A tryptophan stood on a helix of our target, NADP oxidoreductase, at a site built mostly from glycine-rich loops.

The target's sequence: MRIGIVGAGHIGGTAAKLFVGAGHQVTVSNSRGPESLASLVASLGPKARAAIPPEAIRFGDVVLLAVPWRRKEELPAADLFTGKIAIDAMNAYSAVGRVEDLGEGTSSEEVAKRMPKARLVKAFNTMGWKTLETGSRPKGEDRLAIFLAGDDREAKSVVAKLIEEIGFAAIDTGSLREGGRRQQPGSPIYGRPLTAPQARDILR

The starting minibinder, 77 residues long: MSDYRARLRAILARVLRRFEERLARALASGNRSRAARIRRAARDFAFEVENMDPEQLEEFANEFTDDSLQDIMDQVR

The predicted pose of the binder on its target:
């Protein structure tokens, strides 16, 4: 599968490594330009390349969004996301240590407004990059959970398969609104390495 | 490379110390609900910082003030 990554910091770079390791082709991007990613791309090998963000989005069948939340308005034009599965891995911090007041809404609903023709799935936002980097486990073991939420069943199925391919257990938390809220900072599943049984127990 | 790492370490120590002080006061007053909220806030802060990129960390270290510390603490109700 072709995977575009917008934001190649800790989460985006680690996800790129895992997706390449699972046999996917990956284009990484950031705001500084592709030359700034030369070392990352070299470490990932021949299935990875760097590009500017619009090119990474055009490349991807799936696009992972791992930029700082407060910079979501700097994402490329909304029409580039038309028909794309977009993974929202962001957390709604307005500043360090300060969670944005979203009122009755959710962070992923705000992203969805920015790209109304995208097939948005919230995932990868609750796990630390070090746990993501080292936490992969073989099929049949108690895998660590990566949560997903969204309103598009087929898009969720694709994202769930990607999560399983990189050695994690995919746990669906529900709709984009209600399921996404369950993943936000302050929730019981946020910021914790949880096995699938542990996660299911908490979500019950 | 700038000196921001030393400043960042000092900032993080200040924030964590303030969470510990607030936790101690909540426990001493028997307010278990507030103690739980403080523990969660401290954990979530550490998680956020762990996942920040160097550029974000440098920006945070350069912009941090006493008001920043108070704003972080005011998130815990």
């Amino acid at each position: 599968m072709r995977i575009g990554i917008v934001g190649a910091g800790h989460i985006g770079g680690t996800a790129a490594k895992l997706f390449v390791g699972a046999g996917h082709q990956v284009t990484v991007s950031n705001s500084r330009g592709p030359e700034s990613l030369a070392s990352l791309v070299a470490s990932l090998g021949p299935k990875a390349r760097a590009a500017i963000p619009p090119e990474a989005i055009r490349f991807g069948d799936v696009v992972l969004l791992a930029v700082p939340w407060r910079r979501k308005e700097e994402l490329p034009a909304a029409d580039l996301f038309t028909g794309k599965i977009a993974i929202d891995a962001m957390n709604a911090y307005s500043a360090v240590g300060r969670v944005e007041d979203l009122g009755e809404g959710t962070s992923s609903e705000e992203v969805a407004k920015r790209m109304p023709k995208a097939r948005l799935v919230k995932a990868f936002n609750t796990m630390g990059w070090k746990t993501l980097e080292t936490g992969s486990r073989p099929k049949g073991e108690d895998r660590l959970a990566i949560f997903l939420a969204g309103d598009d069943r087929e898009a969720k199925s694709v994202v769930a398969k990607l999560i399983e391919e990189i050695g994690f257990a995919a746990i669906d938390t529900g709709s984009l609104r209600e399921g996404g809220r369950r993943q936000q900072p302050g929730s019981p599943i946020y910021g914790r390495p949880l096995t699938a049984p542990q996660a299911r127990d908490i979500l019950r | 490379m700038s000196d921001y790492r030393a400043r960042l370490r000092a900032i993080l120590a200040r924030v964590l110390r303030r969470f510990e002080e607030r936790l101690a006061r909540a426990l001493a007053s028997g307010n278990r609900s507030r103690a739980a909220r403080i523990r969660r806030a401290a954990r979530d802060f550490a998680f956020e910082v762990e996942n920040m990129d160097p550029e974000q960390l440098e920006e945070f270290a350069n912009e941090f003030t006493d008001d920043s510390l108070q704003d972080i603490m005011d998130q815990v109700r």

Every structure and binding effect here was predicted by computation, not measured.

The binder's second helix hydrogen-bonded to that tryptophan, W129, and lay against target Y190 and V96. Its third and fourth helices offered acidic side chains to target arginines. Each variant was made from the best design so far, the incumbent.

We began with F45->N + V49->I, in the second helix, where F45 rested on target G97 and V49 grazed V96. The result was a large loss of predicted affinity. No reliable pose emerged, though trading an aromatic ring for a small amide may have undermined packing.

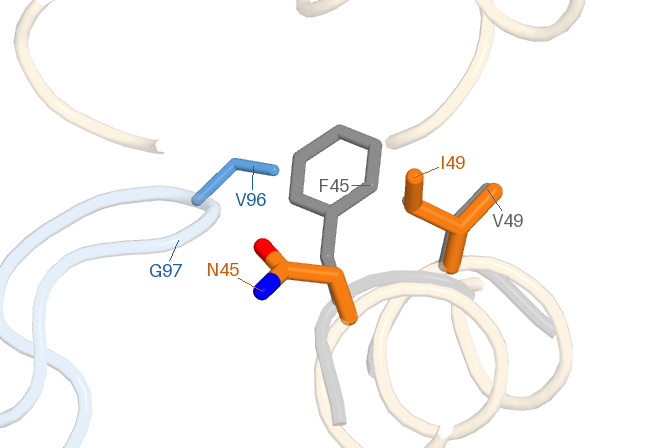
F45->N + V49->I near target V96 and G97, with old side chains gray, new ones orange and target residues blue. The close-ups each come from a single predicted structure, whose polar contacts are dashed; a bond that most other predictions lack is treated as absent in the text.

In F45->D + E48->F + E50->S, F45 changed alongside E48, which touched target Y93 and V96 and hydrogen-bonded to G97, and E50, whose backbone bonded to W129. Versus the incumbent, this variant was predicted to bind far more weakly. Its placement was uncertain; a polar residue at 45 was again a suspect.

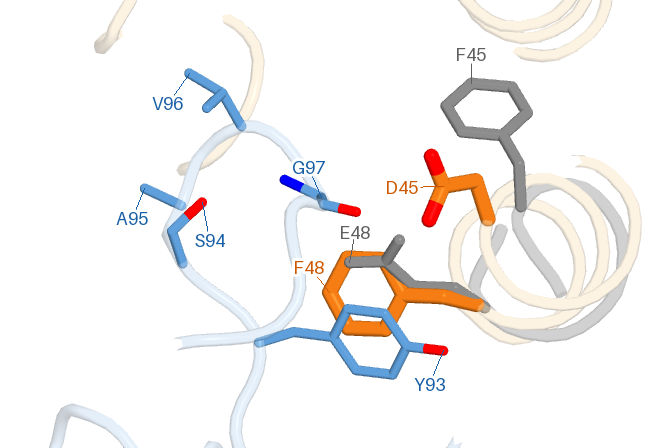
E48->F and F45->D beside target Y93 through G97.

E48->D + M52->Y + E59->L shortened E48 and replaced both M52, a loop residue against target H10 and V96, and E59, salt-bridged to target R71. In simulations, the variant bound far less favorably. Without a dependable pose, the contacts could not say why.

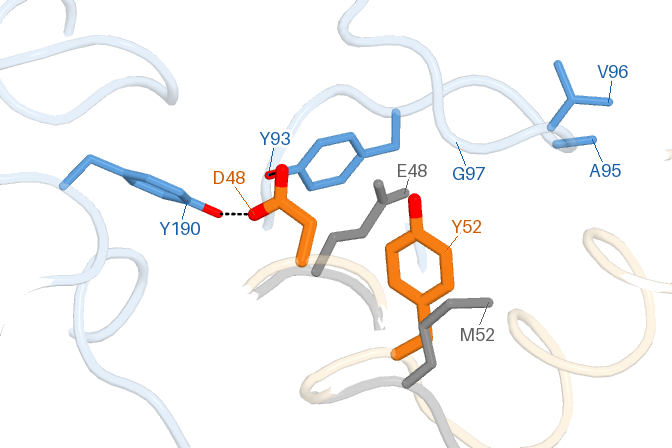
E48->D and M52->Y with target Y93, V96 and Y190.

E48->F + E58->Q replaced the glutamate on the target's V96 loop and a third-helix glutamate with no steady contact. Predicted affinity increased, and this became the incumbent. F48 gave up the hydrogen bond but lay against target Y93, V96 and G97, while binder F64 and S68 settled onto V96. A ring plausibly suited this nonpolar patch better than a charge, although neither change was tested alone.

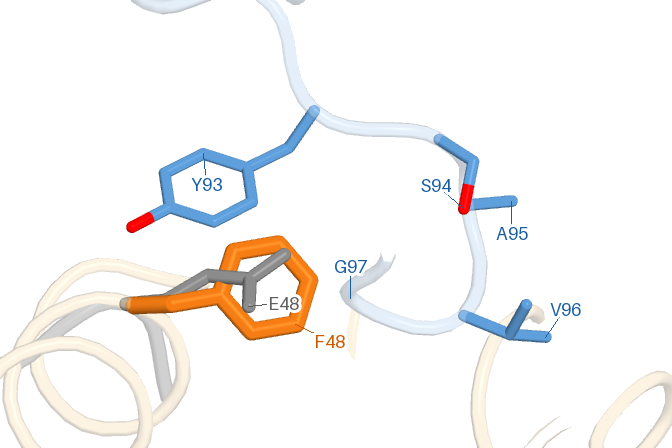
E48->F beside target Y93 through G97.

Next came R43->H + F60->L. Binder R43 sat near the like-charged target R192, and F60 leaned on V96. For modelled binding, the pair was beneficial, and it was carried forward. H43 hydrogen-bonded to the backbone of target G191, while L60 still reached V96. Replacing a repulsion with a hydrogen bond may have helped.

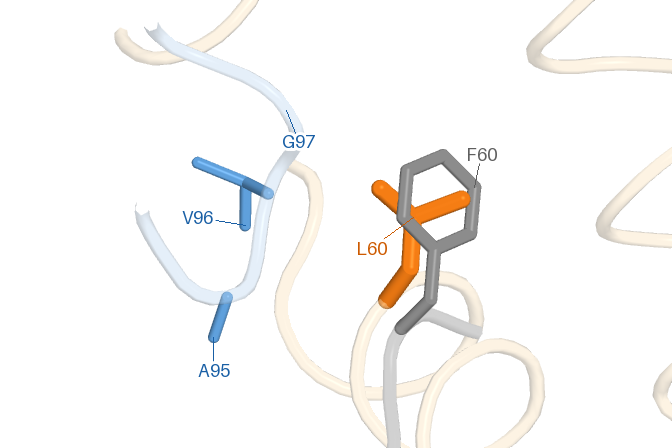
F60->L with target A95, V96 and G97.

F48->E + Q56->E removed the ring from target Y93 and G97 and put a charge on the residue touching target P68. Predicted affinity showed a loss. E48 recovered its bond to G97, and E56 stayed on P68. That fit a preference for nonpolar packing at 48, though the charge at 56 could also have mattered.

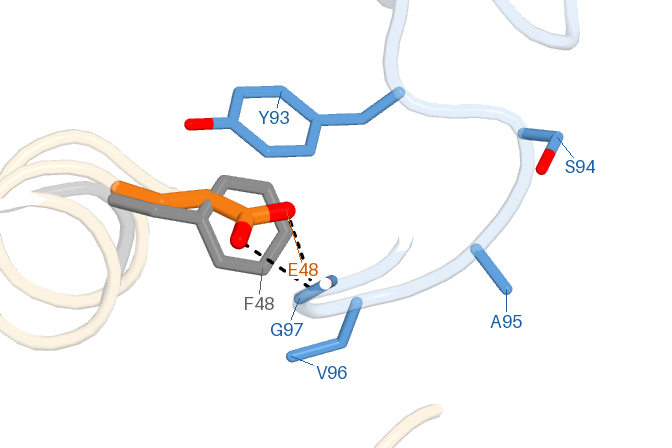
F48->E beside target Y93 through G97.

D44->L + D53->H replaced two aspartates that hydrogen-bonded to the target backbone, at G186 and H10 respectively. Against the incumbent, computed binding was much weaker. L44 lay on target P185, G186 and Y190, and H53 shifted to P68, but both bonds were gone. Packing apparently could not substitute for short, well-placed acceptors.

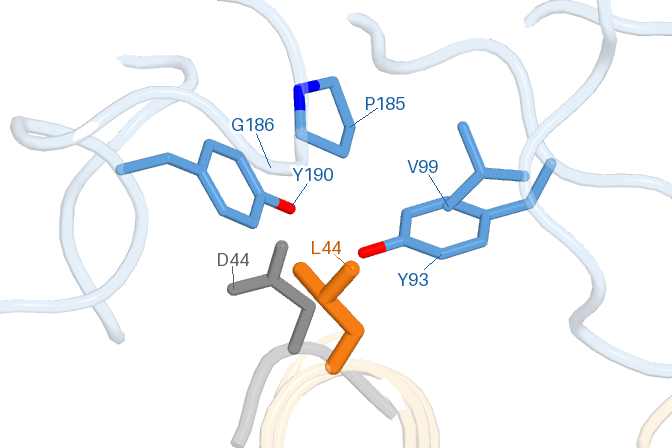
D44->L among target P185, G186 and Y190.

In N51->F + D53->P + F64->Y, the outgoing N51 and D53 bonded to the backbones of target W129 and H10, and F64 touched V96. The simulated variant bound far less favorably and found no convincing pose. Neither phenylalanine nor proline has a side chain able to make those bonds, which offered one possible reason.

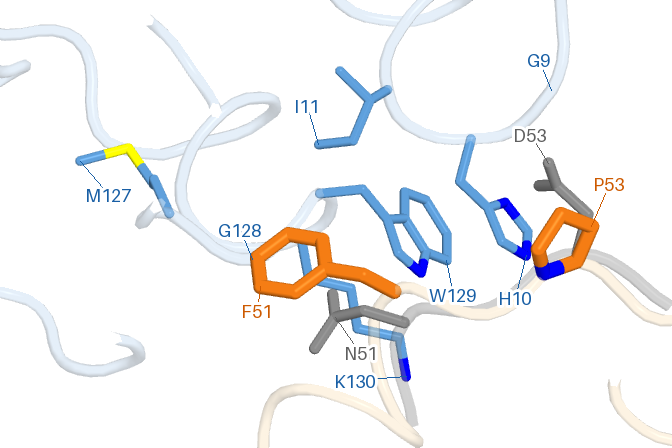
N51->F and D53->P, laid onto the earlier design's pose, near target H10 and W129.

F45->Y + N51->Q added a hydroxyl to a ring that now only brushed target V96 and G97, and lengthened the amide bonded to W129. Expected affinity increased, giving a new incumbent. Y45 hydrogen-bonded to the backbone of V96, Q51 kept the W129 bond, and binder E50 regained its own backbone bond to W129. The longer amide may have let the helix seat better, but the changes came together.

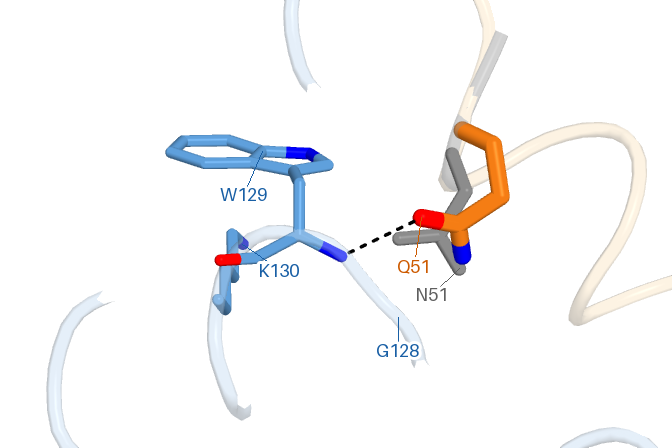
N51->Q beside target G128, W129 and K130.

Q56->L + F64->V + I72->L altered residues that, respectively, grazed target P68, rested on V96, and covered G97 and R98. As far as predicted binding went, this was severely detrimental. None of the new side chains held a steady contact, and binder S68 and Q75 lost packing too, suggesting that the fourth helix had loosened from the target.

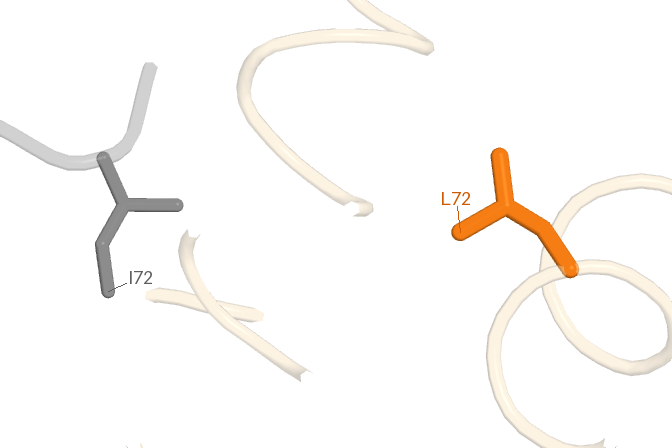
I72->L, with the old binder laid onto the new pose and no target residue near enough to draw.

H43->F + Q56->V exchanged the histidine bonded to target G191 and the glutamine skimming P68. Predicted affinity fell. F43 lay against G191 and R192 without a hydrogen bond, and V56 made only glancing contact. The exposed target backbone may have preferred a polar partner.

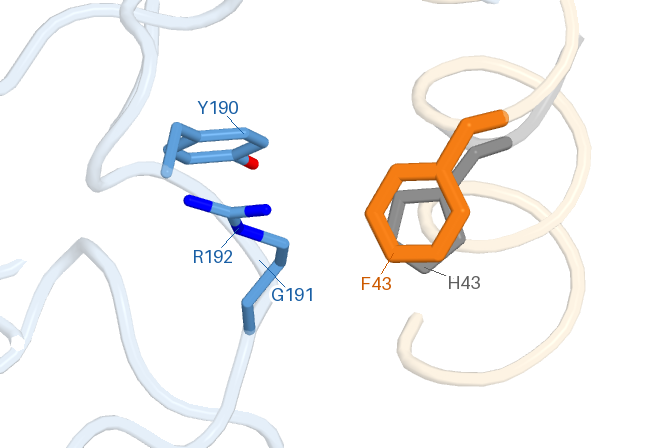
H43->F with target Y190, G191 and R192.

In M52->N + S68->F, the methionine had lightly touched target H10 and A95, and the serine sat against V96. This variant was predicted to bind much more weakly than the incumbent. N52 made a backbone bond to H10 and F68 still met V96, but binder I72 lost its packing on G97, as did Q75 on V99. Perhaps the bulky ring wedged the fourth helix away.

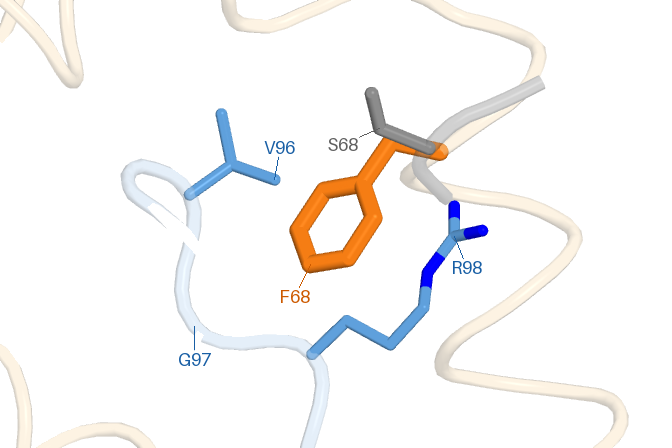
S68->F beside target V96, G97 and R98.

Y45->T + F47->Q + S68->F combined that serine change with the removal of two rings: Y45, bonded to target V96, and F47, spread across M127, G128, Y190 and G191. In simulations, binding was far less favorable. No pose was trustworthy, so lost aromatic packing and crowding at 68 both remained guesses.

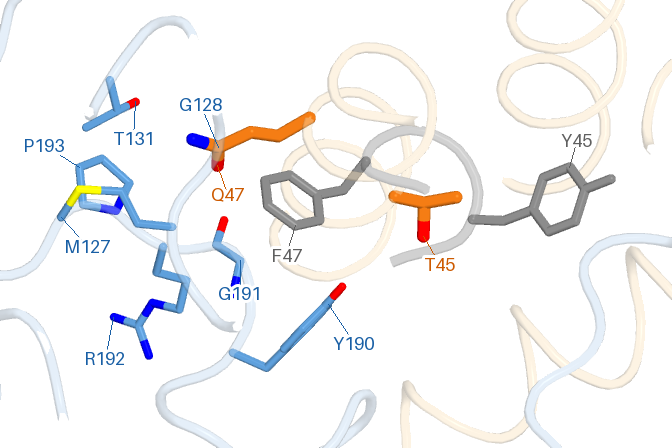
F47->Q and Y45->T with target M127, G128, Y190 and G191.

R40->Q + Y45->F removed the hydroxyl bonded to target V96, along with an arginine that touched G186 and P188, bonded to S187 and sat near R192. Computed affinity was roughly maintained, and the incumbent stayed. Q40 kept the S187 bond, and F45 still rested on G97. Unless the changes offset each other, the hydroxyl mattered little, hinting that Q51 had contributed more to the earlier gain.

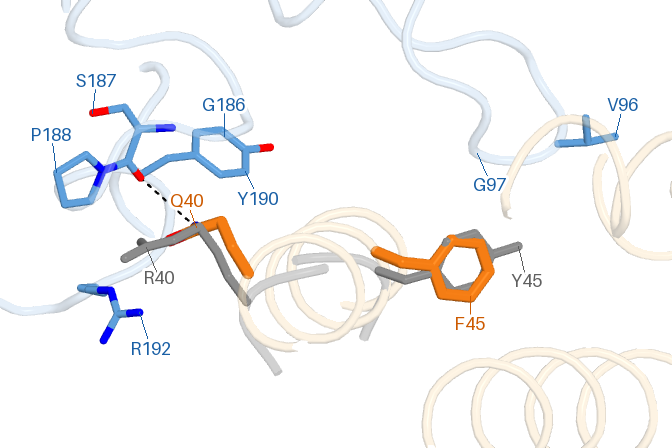
R40->Q + Y45->F with target V96, G97, S187 and R192.

F64->V + S68->E changed two residues nestled against target V96. For predicted binding, this was strongly detrimental. Both replacements still touched V96, so the contacts did not explain it; a carboxylate beside a nonpolar side chain, or a lost supporting ring, might have been costly.

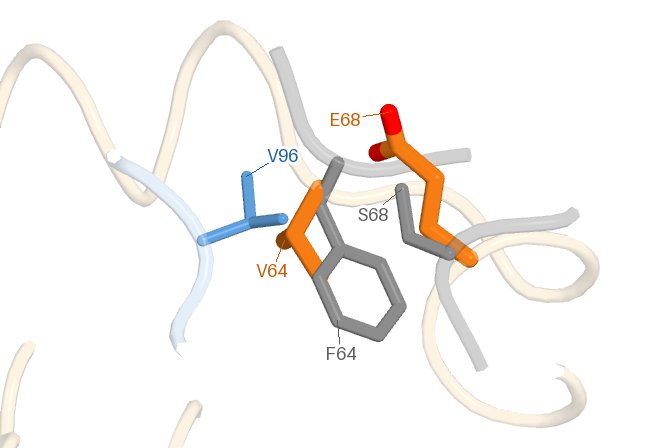
F64->V + S68->E around target V96.

R40->E + F47->R reversed the charge near target R192 and replaced the ring spanning M127 and Y190. The outcome was a steep loss of predicted affinity. E40 scarcely reached R192. R47 bonded to target G191 but abandoned the ring's other partners, and binder H43 lost its own G191 bond. That patch probably favored a flat, uncharged side chain.

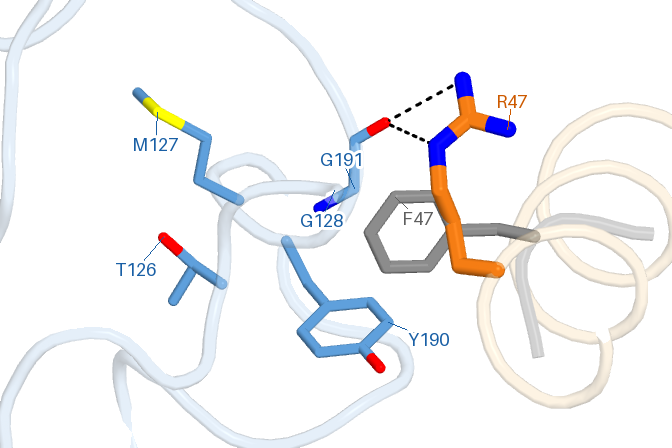
F47->R among target M127, G128, Y190 and G191.

R18->A + F19->Y + M52->Q changed two first-helix residues with no steady target contact, plus the methionine brushing target H10 and A95. Versus the incumbent, the variant was predicted to bind tighter, and it took over. Q52 only grazed H10, while A18 and Y19 stayed off the interface, so the contacts left this gain unexplained.

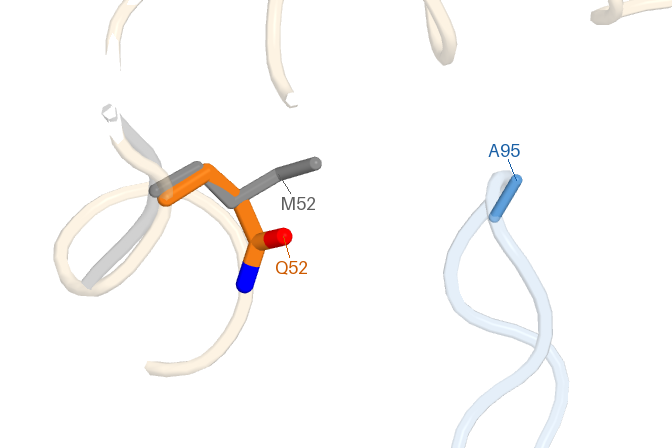
M52->Q near target A95.

That variant was the best overall, predicted to bind far better than the start. It carried R18->A + F19->Y + R43->H + F45->Y + E48->F + N51->Q + M52->Q + E58->Q + F60->L.

Its sequence: MSDYRARLRAILARVLRAYEERLARALASGNRSRAARIRRAAHDYAFFVEQQDPEQLQELANEFTDDSLQDIMDQVR

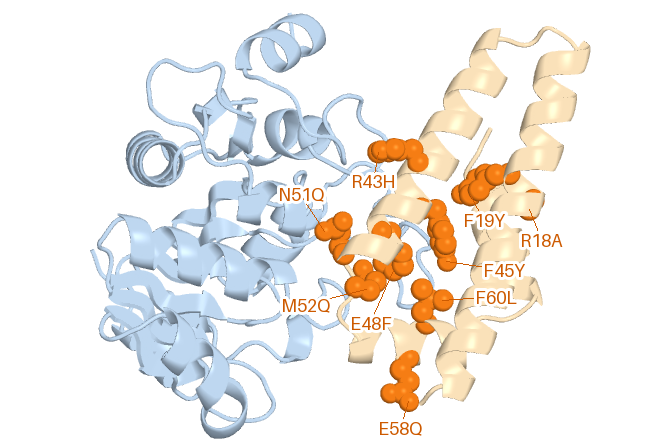
The final complex, with the target pale blue, the binder pale orange and side chains that differ from the start as orange spheres.

So what did this target want? The predictions favored an aromatic face on the binder's second helix: F47 across target M127, G128, Y190 and G191, F48 on Y93, V96 and G97, and tyrosine or phenylalanine at 45. Around it, they favored polar side chains that could bond to target backbone, with D44 at G186, Q51 at W129 and D53 at H10. Histidine at 43 came with better results than arginine or phenylalanine, though its G191 bond was absent from the final model. Binder E55 and E59 paired with target R32, R70 and R71, while binder L60, F64, a small S68 and I72 enclosed the target's V96 loop.

Because changes always came in groups, the warnings were inferences too. The predictions argued against small polar residues at 45, polar or charged ones at 47, shrinking 64, adding bulk or charge at 68, and trading the hydrogen bonds at 44, 51 and 53 for packing alone.